How does a nanobody grip a site that is half exposed strand and half charged helix? On this acylphosphatase from Microbacteriaceae, the strand offers backbone hydrogen bonds and aliphatic side chains, while the neighboring helix mixes acidic and basic groups that water already solvates well.

Target sequence: MKRVHIIVTGTVQGVGFRYATKAEAERLGVTGWVRNVGSDRVEAEVQGDDDRVDEMQRWLQHGPPYAAVERINVGDAAIVDGEERFRILRTE

Starting nanobody: QVQLVESGGGLVQPGGSLRLSCAASGFTFSKYNMAWFRQAPGKEREGVSWLSAKNGIETYVDSVKDRFTISRHNANNTVYLQMNMLKPEDTAIYYCAATNPKRWFGKASEFQYWGQGTQVTVSS

Predicted complex (target, then binder):
Amino acid sequence: MKRVHIIVTGTVQGVGFRYATKAEAERLGVTGWVRNVGSDRVEAEVQGDDDRVDEMQRWLQHGPPYAAVERINVGDAAIVDGEERFRILRTE
Amino acid sequence: QVQLVESGGGLVQPGGSLRLSCAASGFTFSKYNMAWFRQAPGKEREGVSWLSAKNGIETYVDSVKDRFTISRHNANNTVYLQMNMLKPEDTAIYYCAATNPKRWFGKASEFQYWGQGTQVTVSS
Repeated sequence: MKRVHIIVTGTVQGVGFRYATKAEAERLGVTGWVRNVGSDRVEAEVQGDDDRVDEMQRWLQHGPPYAAVERINVGDAAIVDGEERFRILRTE
Repeated sequence: QVQLVESGGGLVQPGGSLRLSCAASGFTFSKYNMAWFRQAPGKEREGVSWLSAKNGIETYVDSVKDRFTISRHNANNTVYLQMNMLKPEDTAIYYCAATNPKRWFGKASEFQYWGQGTQVTVSS
């Protein structure tokens, strides 16, 4: 089990990115959250089995069909005990 | 025959800058994902930055965010890593790596070709 922090920069807002991220996270059985940041970023934390988190990271490099990802930042994050869902958070 | 040859390493003071180069030959450079990995003494080799061949997406680990920039110059078959605001924690052997686009992600096991490495030492 691991948790990662990801920032995706590009044409990633207004293209259904957050909704698609939640749908993919639920399909993979990972928990965490996603939110918009500023005008050009999507920020997420993703937690679950190592292989599932890796698969989620691969998906986030492309996002939904109309997204245009330009840059990604990734890092480790501390495990959140008892996290049971993937949520969309308020824009920051 | 595929070759990756790194250069540009050296000794630098904290806060300093270095630019690493990786000259590539023996494959269609523009079609391969390129990456920089590093390995500090006693530690596992870790990814630093990746550059997607297909769409130019740049990926960075958080520890180098806003300090390192990956780029490629297709005319010279060269990938670069510009390293600014260097810290003692950046001391490592830096490796250039290449892989087929279908194998791309940040794990060392996904990379087919490796350079010999270049030492970067950040010390006062």

Nothing here is measured: all structures and binding effects are computational predictions. Numbering is sequential along each chain rather than by an antibody scheme.

Initially, binder CDR2 and the adjoining framework pair with the target strand through Glu58, Tyr60 and Asp62, while CDR3 meets the helix. Each candidate carries substitutions in the reference, the best nanobody so far, and is compared with it.

What happens with W50L and G56L in CDR2? The candidate scores far below the reference. Trp50 and Gly56 only graze target Val74 and Glu70, yet the candidate has no reliable pose. These faint contacts do not explain the loss; altered loop shape might.

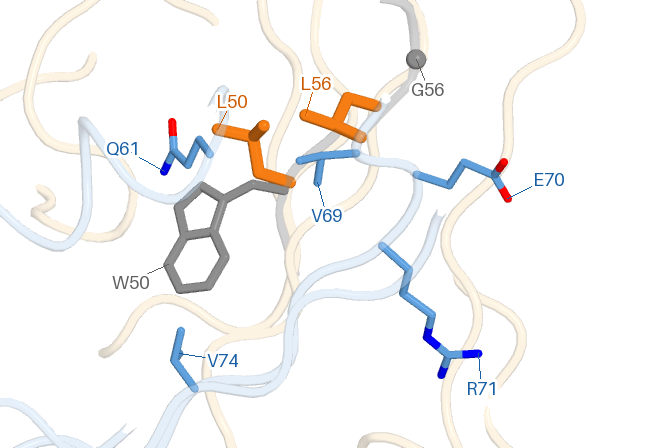
W50L and G56L overlaid on the reference pose near target Glu70 and Val74, with old side chains gray, new ones orange and target residues blue. Throughout, dashed lines are the polar contacts of just the one model drawn; the discussion ignores those that don't recur across predictions.

How do I57H in CDR2 and F105N in CDR3 fare? Predicted affinity decreases sharply. Ile57 rests against target Gln61, Val69 and Ile72, and Phe105 against target Arg58. Both replacements are more polar, so lost nonpolar packing may be why no convincing pose emerges.

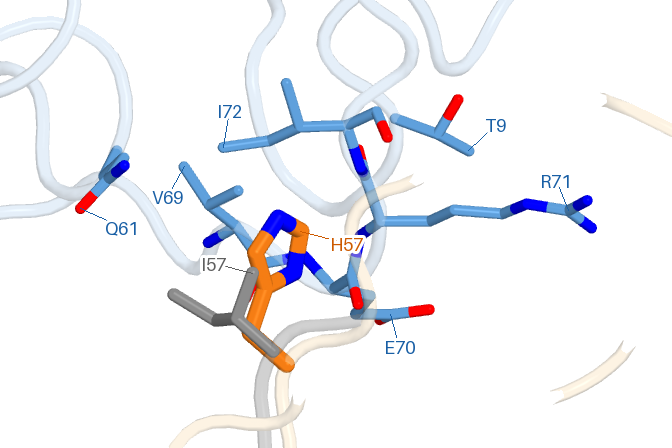
I57H overlaid near target Gln61, Val69 and Ile72.

What about E58Y in CDR2 with K107R in CDR3? The calculation strongly disfavors the pair. In the reference, Glu58 forms backbone hydrogen bonds with target Glu70 and Ile72, and Lys107 a salt bridge with target Asp54. Both are chemically still possible, so the contacts cannot explain the uncertain placement.

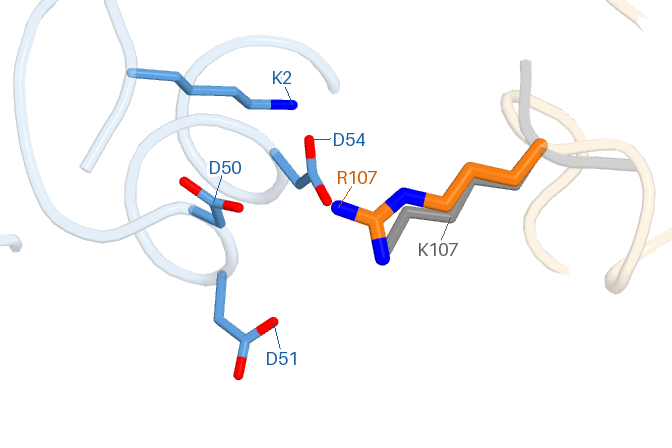
K107R overlaid near target Asp50, Asp51 and Asp54.

Where do G56Q and K107H lead? The candidate underperforms badly in silico and finds no dependable pose. Histidine is shorter than lysine and mostly neutral, which probably weakens the pairing with target Asp54. The added bulk of Gln56 near target Glu70 could also contribute.

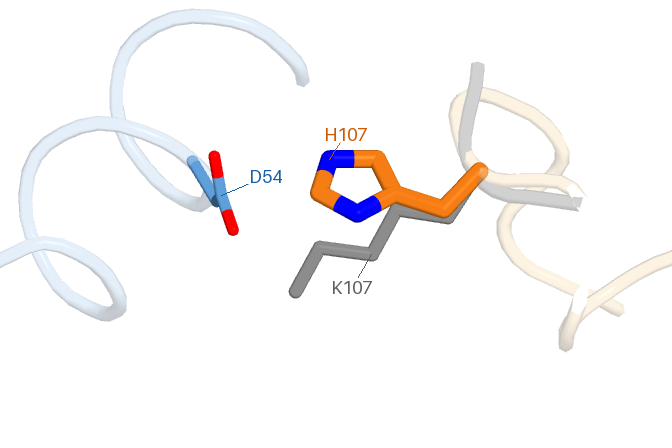
K107H overlaid near target Asp54.

What follows from N55S and I57A in CDR2? They are predicted to destabilize the complex greatly, leaving its pose unresolved. Asn55 has no lasting target contact, so suspicion falls on Ala57, whose methyl group can hardly cover target Val69 and Ile72 as isoleucine does.

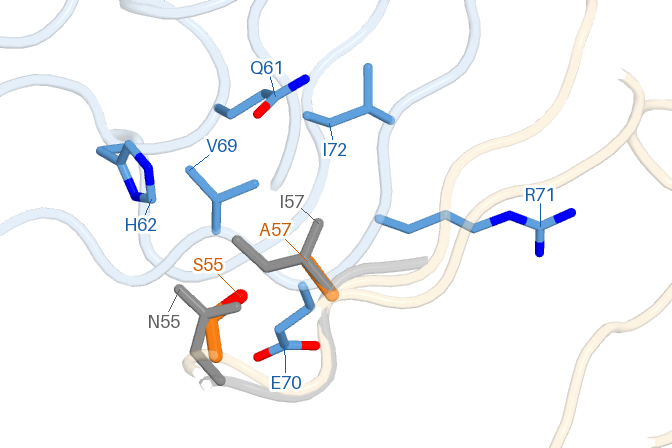
N55S and I57A overlaid near target Gln61, Val69 and Ile72.

How does T59M in CDR2 combine with W104Y in CDR3? The candidate scores below the reference. Met59 keeps threonine's contact with target Ile72 and adds Val74, but Tyr104 only brushes target Gln61, where tryptophan packs. The pose shifts, and the smaller ring may cost more than methionine gains.

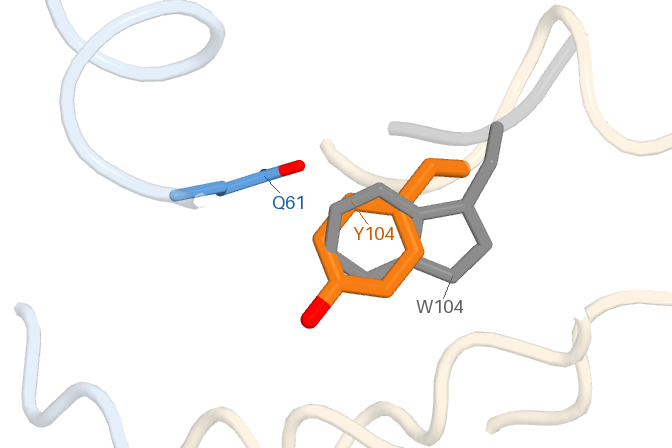
W104Y beside target Gln61.

What if the substitutions are I57G and T59W? Predicted affinity decreases steeply, with no trustworthy pose. Both original side chains lean on target Ile72. Glycine removes one and loosens the backbone, while tryptophan may crowd the other's place beside the paired strands.

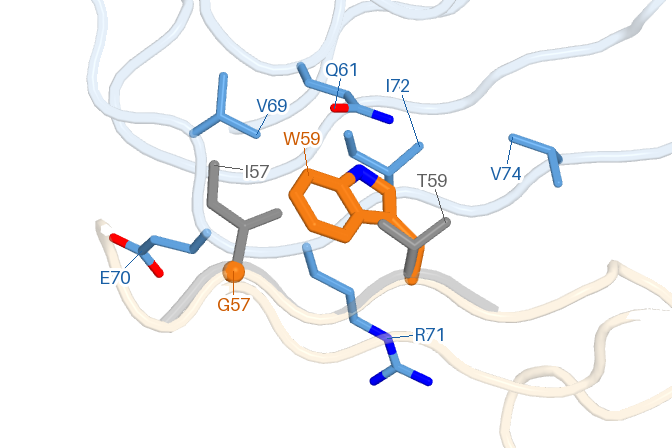
I57G and T59W overlaid near target Val69, Ile72 and Val74.

How does the calculation treat G56N with K107R? It favors them, and this candidate becomes the reference. Asn56, like glycine, only grazes target Glu70. Arg107 bridges target Asp51 as well as Asp54, and binder Trp104 gains packing on Asp54. The broad guanidinium group plausibly suits these clustered carboxylates, though neither substitution is tested alone. Its success here also casts suspicion on E58Y, its earlier partner.

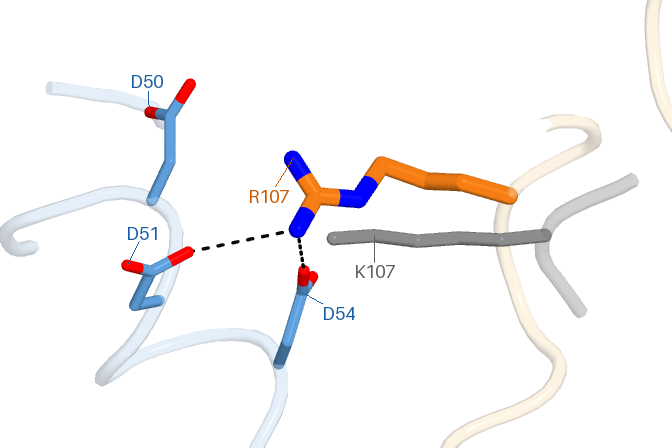
K107R beside target Asp50, Asp51 and Asp54.

What do N56V and I57L do to this reference? The candidate scores far below it and docks differently. Val56 now meets target Tyr19 and Ala20, while Leu57 leaves the strand for target Ala23, Glu24, Arg27 and Trp59. Hydrophobicity alone seems insufficient, and branching at these two positions may matter.

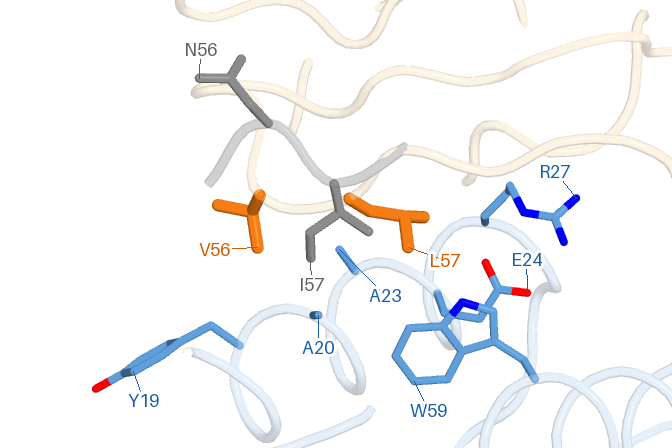
N56V and I57L, with the old binder overlaid, near target Tyr19, Ala20, Ala23, Glu24, Arg27 and Trp59.

What comes of W104Q and E110K in CDR3? Predicted affinity decreases. Trp104's packing on target Asp54, Gln57 and Arg58 gives way to a backbone hydrogen bond with target Gln61. Lys110 removes a like charge near Asp54 but makes no lasting contact, so that relief apparently fails to offset the lost ring.

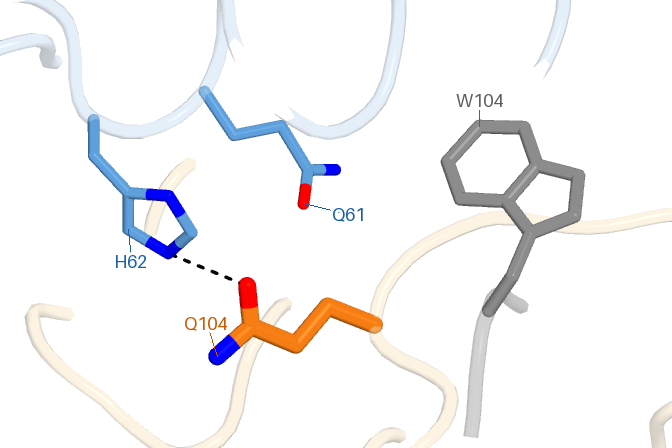
W104Q, with the old binder overlaid, near target Gln61 and His62.

How do E58N and R107K compare? They underperform heavily in silico, giving no reliable pose. Lysine may not span target Asp51 and Asp54 as arginine does, but it supports a pose in the starting design. That points toward Asn58 disturbing the pairing with target Glu70 and Ile72.

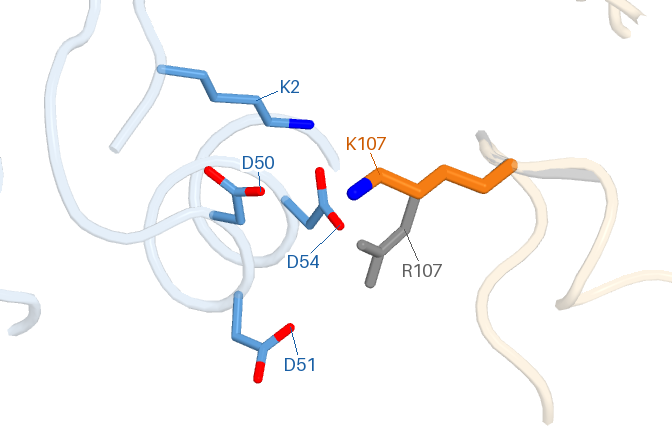
R107K overlaid near target Asp51 and Asp54.

What is the effect of I57Y with R107Y? The calculation strongly disfavors them. In a different pose, Tyr57 abandons the strand and hydrogen-bonds to target Glu24 and Trp59, while Tyr107 trades both salt bridges for packing on target Arg52 and Glu55 and a hydrogen bond to the latter. These contacts seem poor compensation.

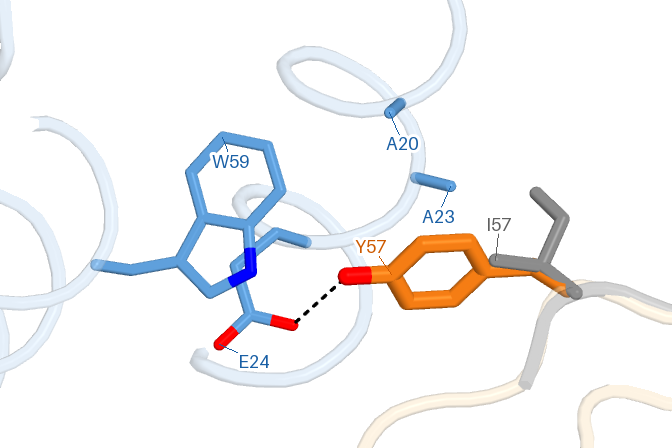
I57Y, with the old binder overlaid, near target Ala20, Ala23, Glu24 and Trp59.

What results from P101K and K102E in CDR3? The candidate outperforms the reference in silico and replaces it. Lys101 loses proline's faint touch on target Arg58, and Glu102 picks one up. Their neighbors change more: binder Arg103 gains a salt bridge with target Glu55, and Phe105 adds packing on target Asp54 and Glu55, while Trp104 loses its packing on Asp54, Gln57 and Arg58. Removing proline or reversing the charge may let the loop resettle.

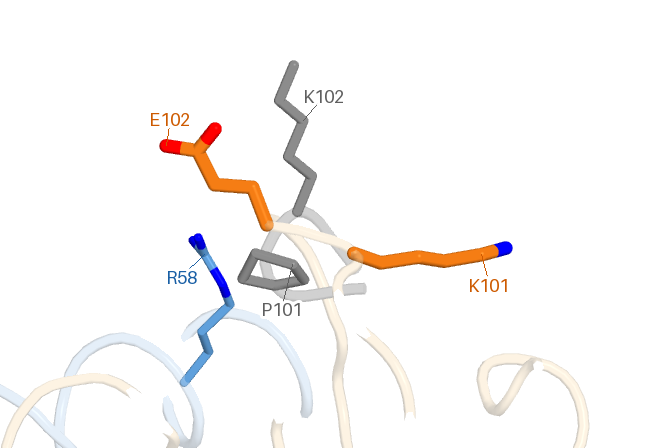
P101K and K102E near target Arg58.

How does E58Y fare alongside E102R? Predicted affinity decreases greatly, and the pose is uncertain. Arg102 could repel target Arg58, which glutamate grazes, although lysine is tolerated there earlier. Tyr58, in the stretch paired with target Glu70 and Ile72, is again a suspect.

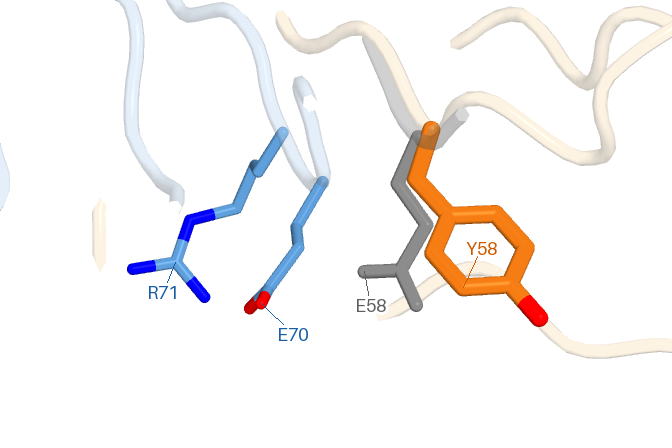
E58Y near target Glu70 and Arg71.

What about E58S with F105E? The candidate scores far below the reference, without a convincing pose. Phe105 lies across target Asp54, Glu55 and Arg58, so glutamate would remove a ring and bring negative charge toward two acids. Ser58 may separately unsettle the strand pairing.

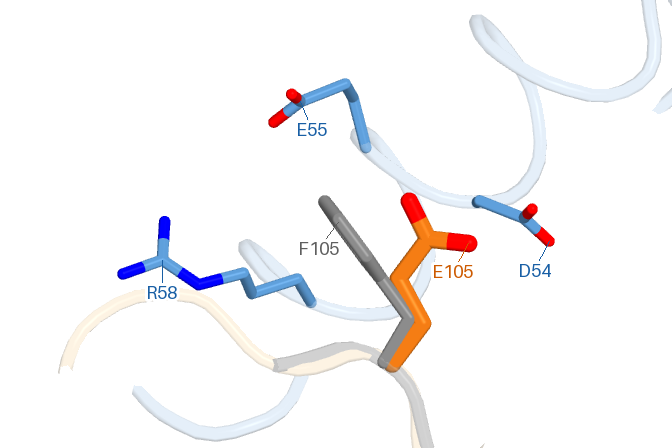
F105E overlaid near target Asp54, Glu55 and Arg58.

Where do E58D and R107E leave the design? They are predicted to destabilize the complex severely, and no dependable pose remains. Glu107 would turn the salt bridge with target Asp54 into repulsion. Asp58 keeps its charge on a shorter side chain, but its effect cannot be separated.

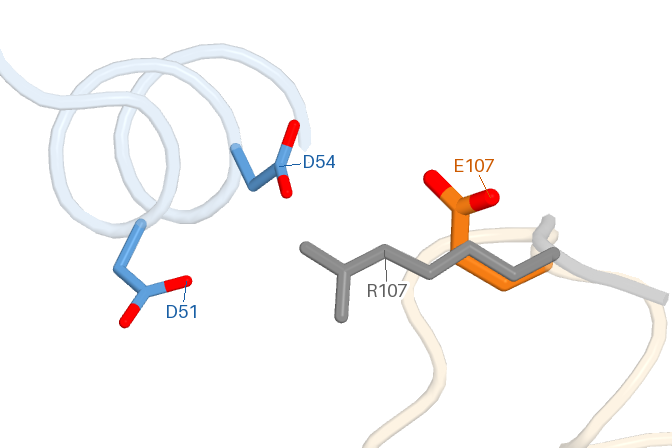
R107E overlaid near target Asp51 and Asp54.

What happens with E102F and R103L in CDR3? The calculation strongly disfavors them. Phe102 packs on target Arg58, which glutamate only grazes, but Leu103 loses arginine's salt bridge with target Glu55 and most of its contact with Arg58. Binder Phe105 also leaves Glu55. Engaging that acid appears to outweigh relieving the like charge near Arg58.

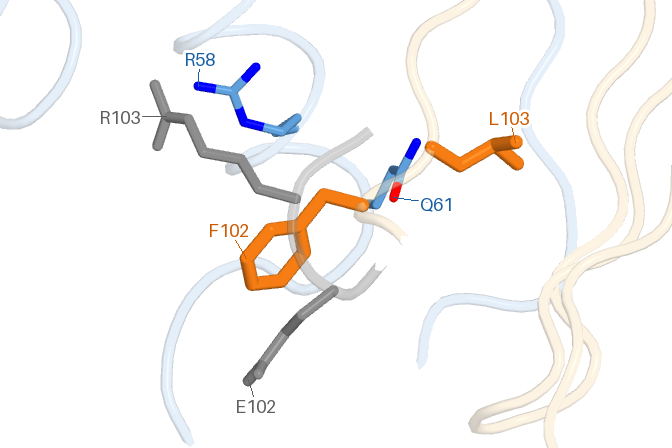
E102F and R103L, with the old binder overlaid, near target Arg58 and Gln61.

The best design carries G56N, P101K, K102E and K107R. It scores far above the start, with a confidently predicted interface.

Final nanobody: QVQLVESGGGLVQPGGSLRLSCAASGFTFSKYNMAWFRQAPGKEREGVSWLSAKNNIETYVDSVKDRFTISRHNANNTVYLQMNMLKPEDTAIYYCAATNKERWFGRASEFQYWGQGTQVTVSS

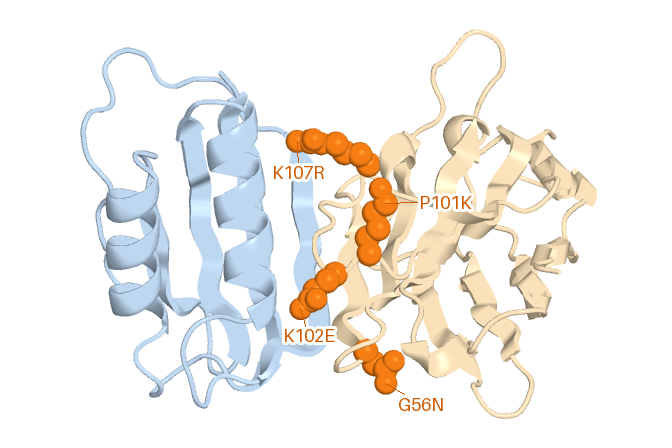
The final complex, with the target pale blue, the binder pale orange and side chains that differ from the start as orange spheres.

Along the target strand, the predictions favor backbone pairing of binder Glu58, Tyr60 and Asp62 with target Glu70, Ile72 and Val74, flanked by binder Lys65 on target Asn73. They favor compact, branched side chains beside it: binder Ile57 on target Val69 and Ile72, and Thr59 on Ile72. Every candidate replacing Ile57 or Glu58 scores far lower, although Glu58's backbone contacts do not reveal why its side chain would matter.

On the helix, the predictions favor positive charge facing the acids, with binder Arg107 at target Asp54 and Arg103 at target Glu55, and the aromatic ring of binder Phe105 across target Asp54, Glu55 and Arg58. They argue against neutral or acidic replacements for those arginines, polar replacements for that ring, and shrinking or enlarging Ile57. Because substitutions come in pairs, each preference remains an inference.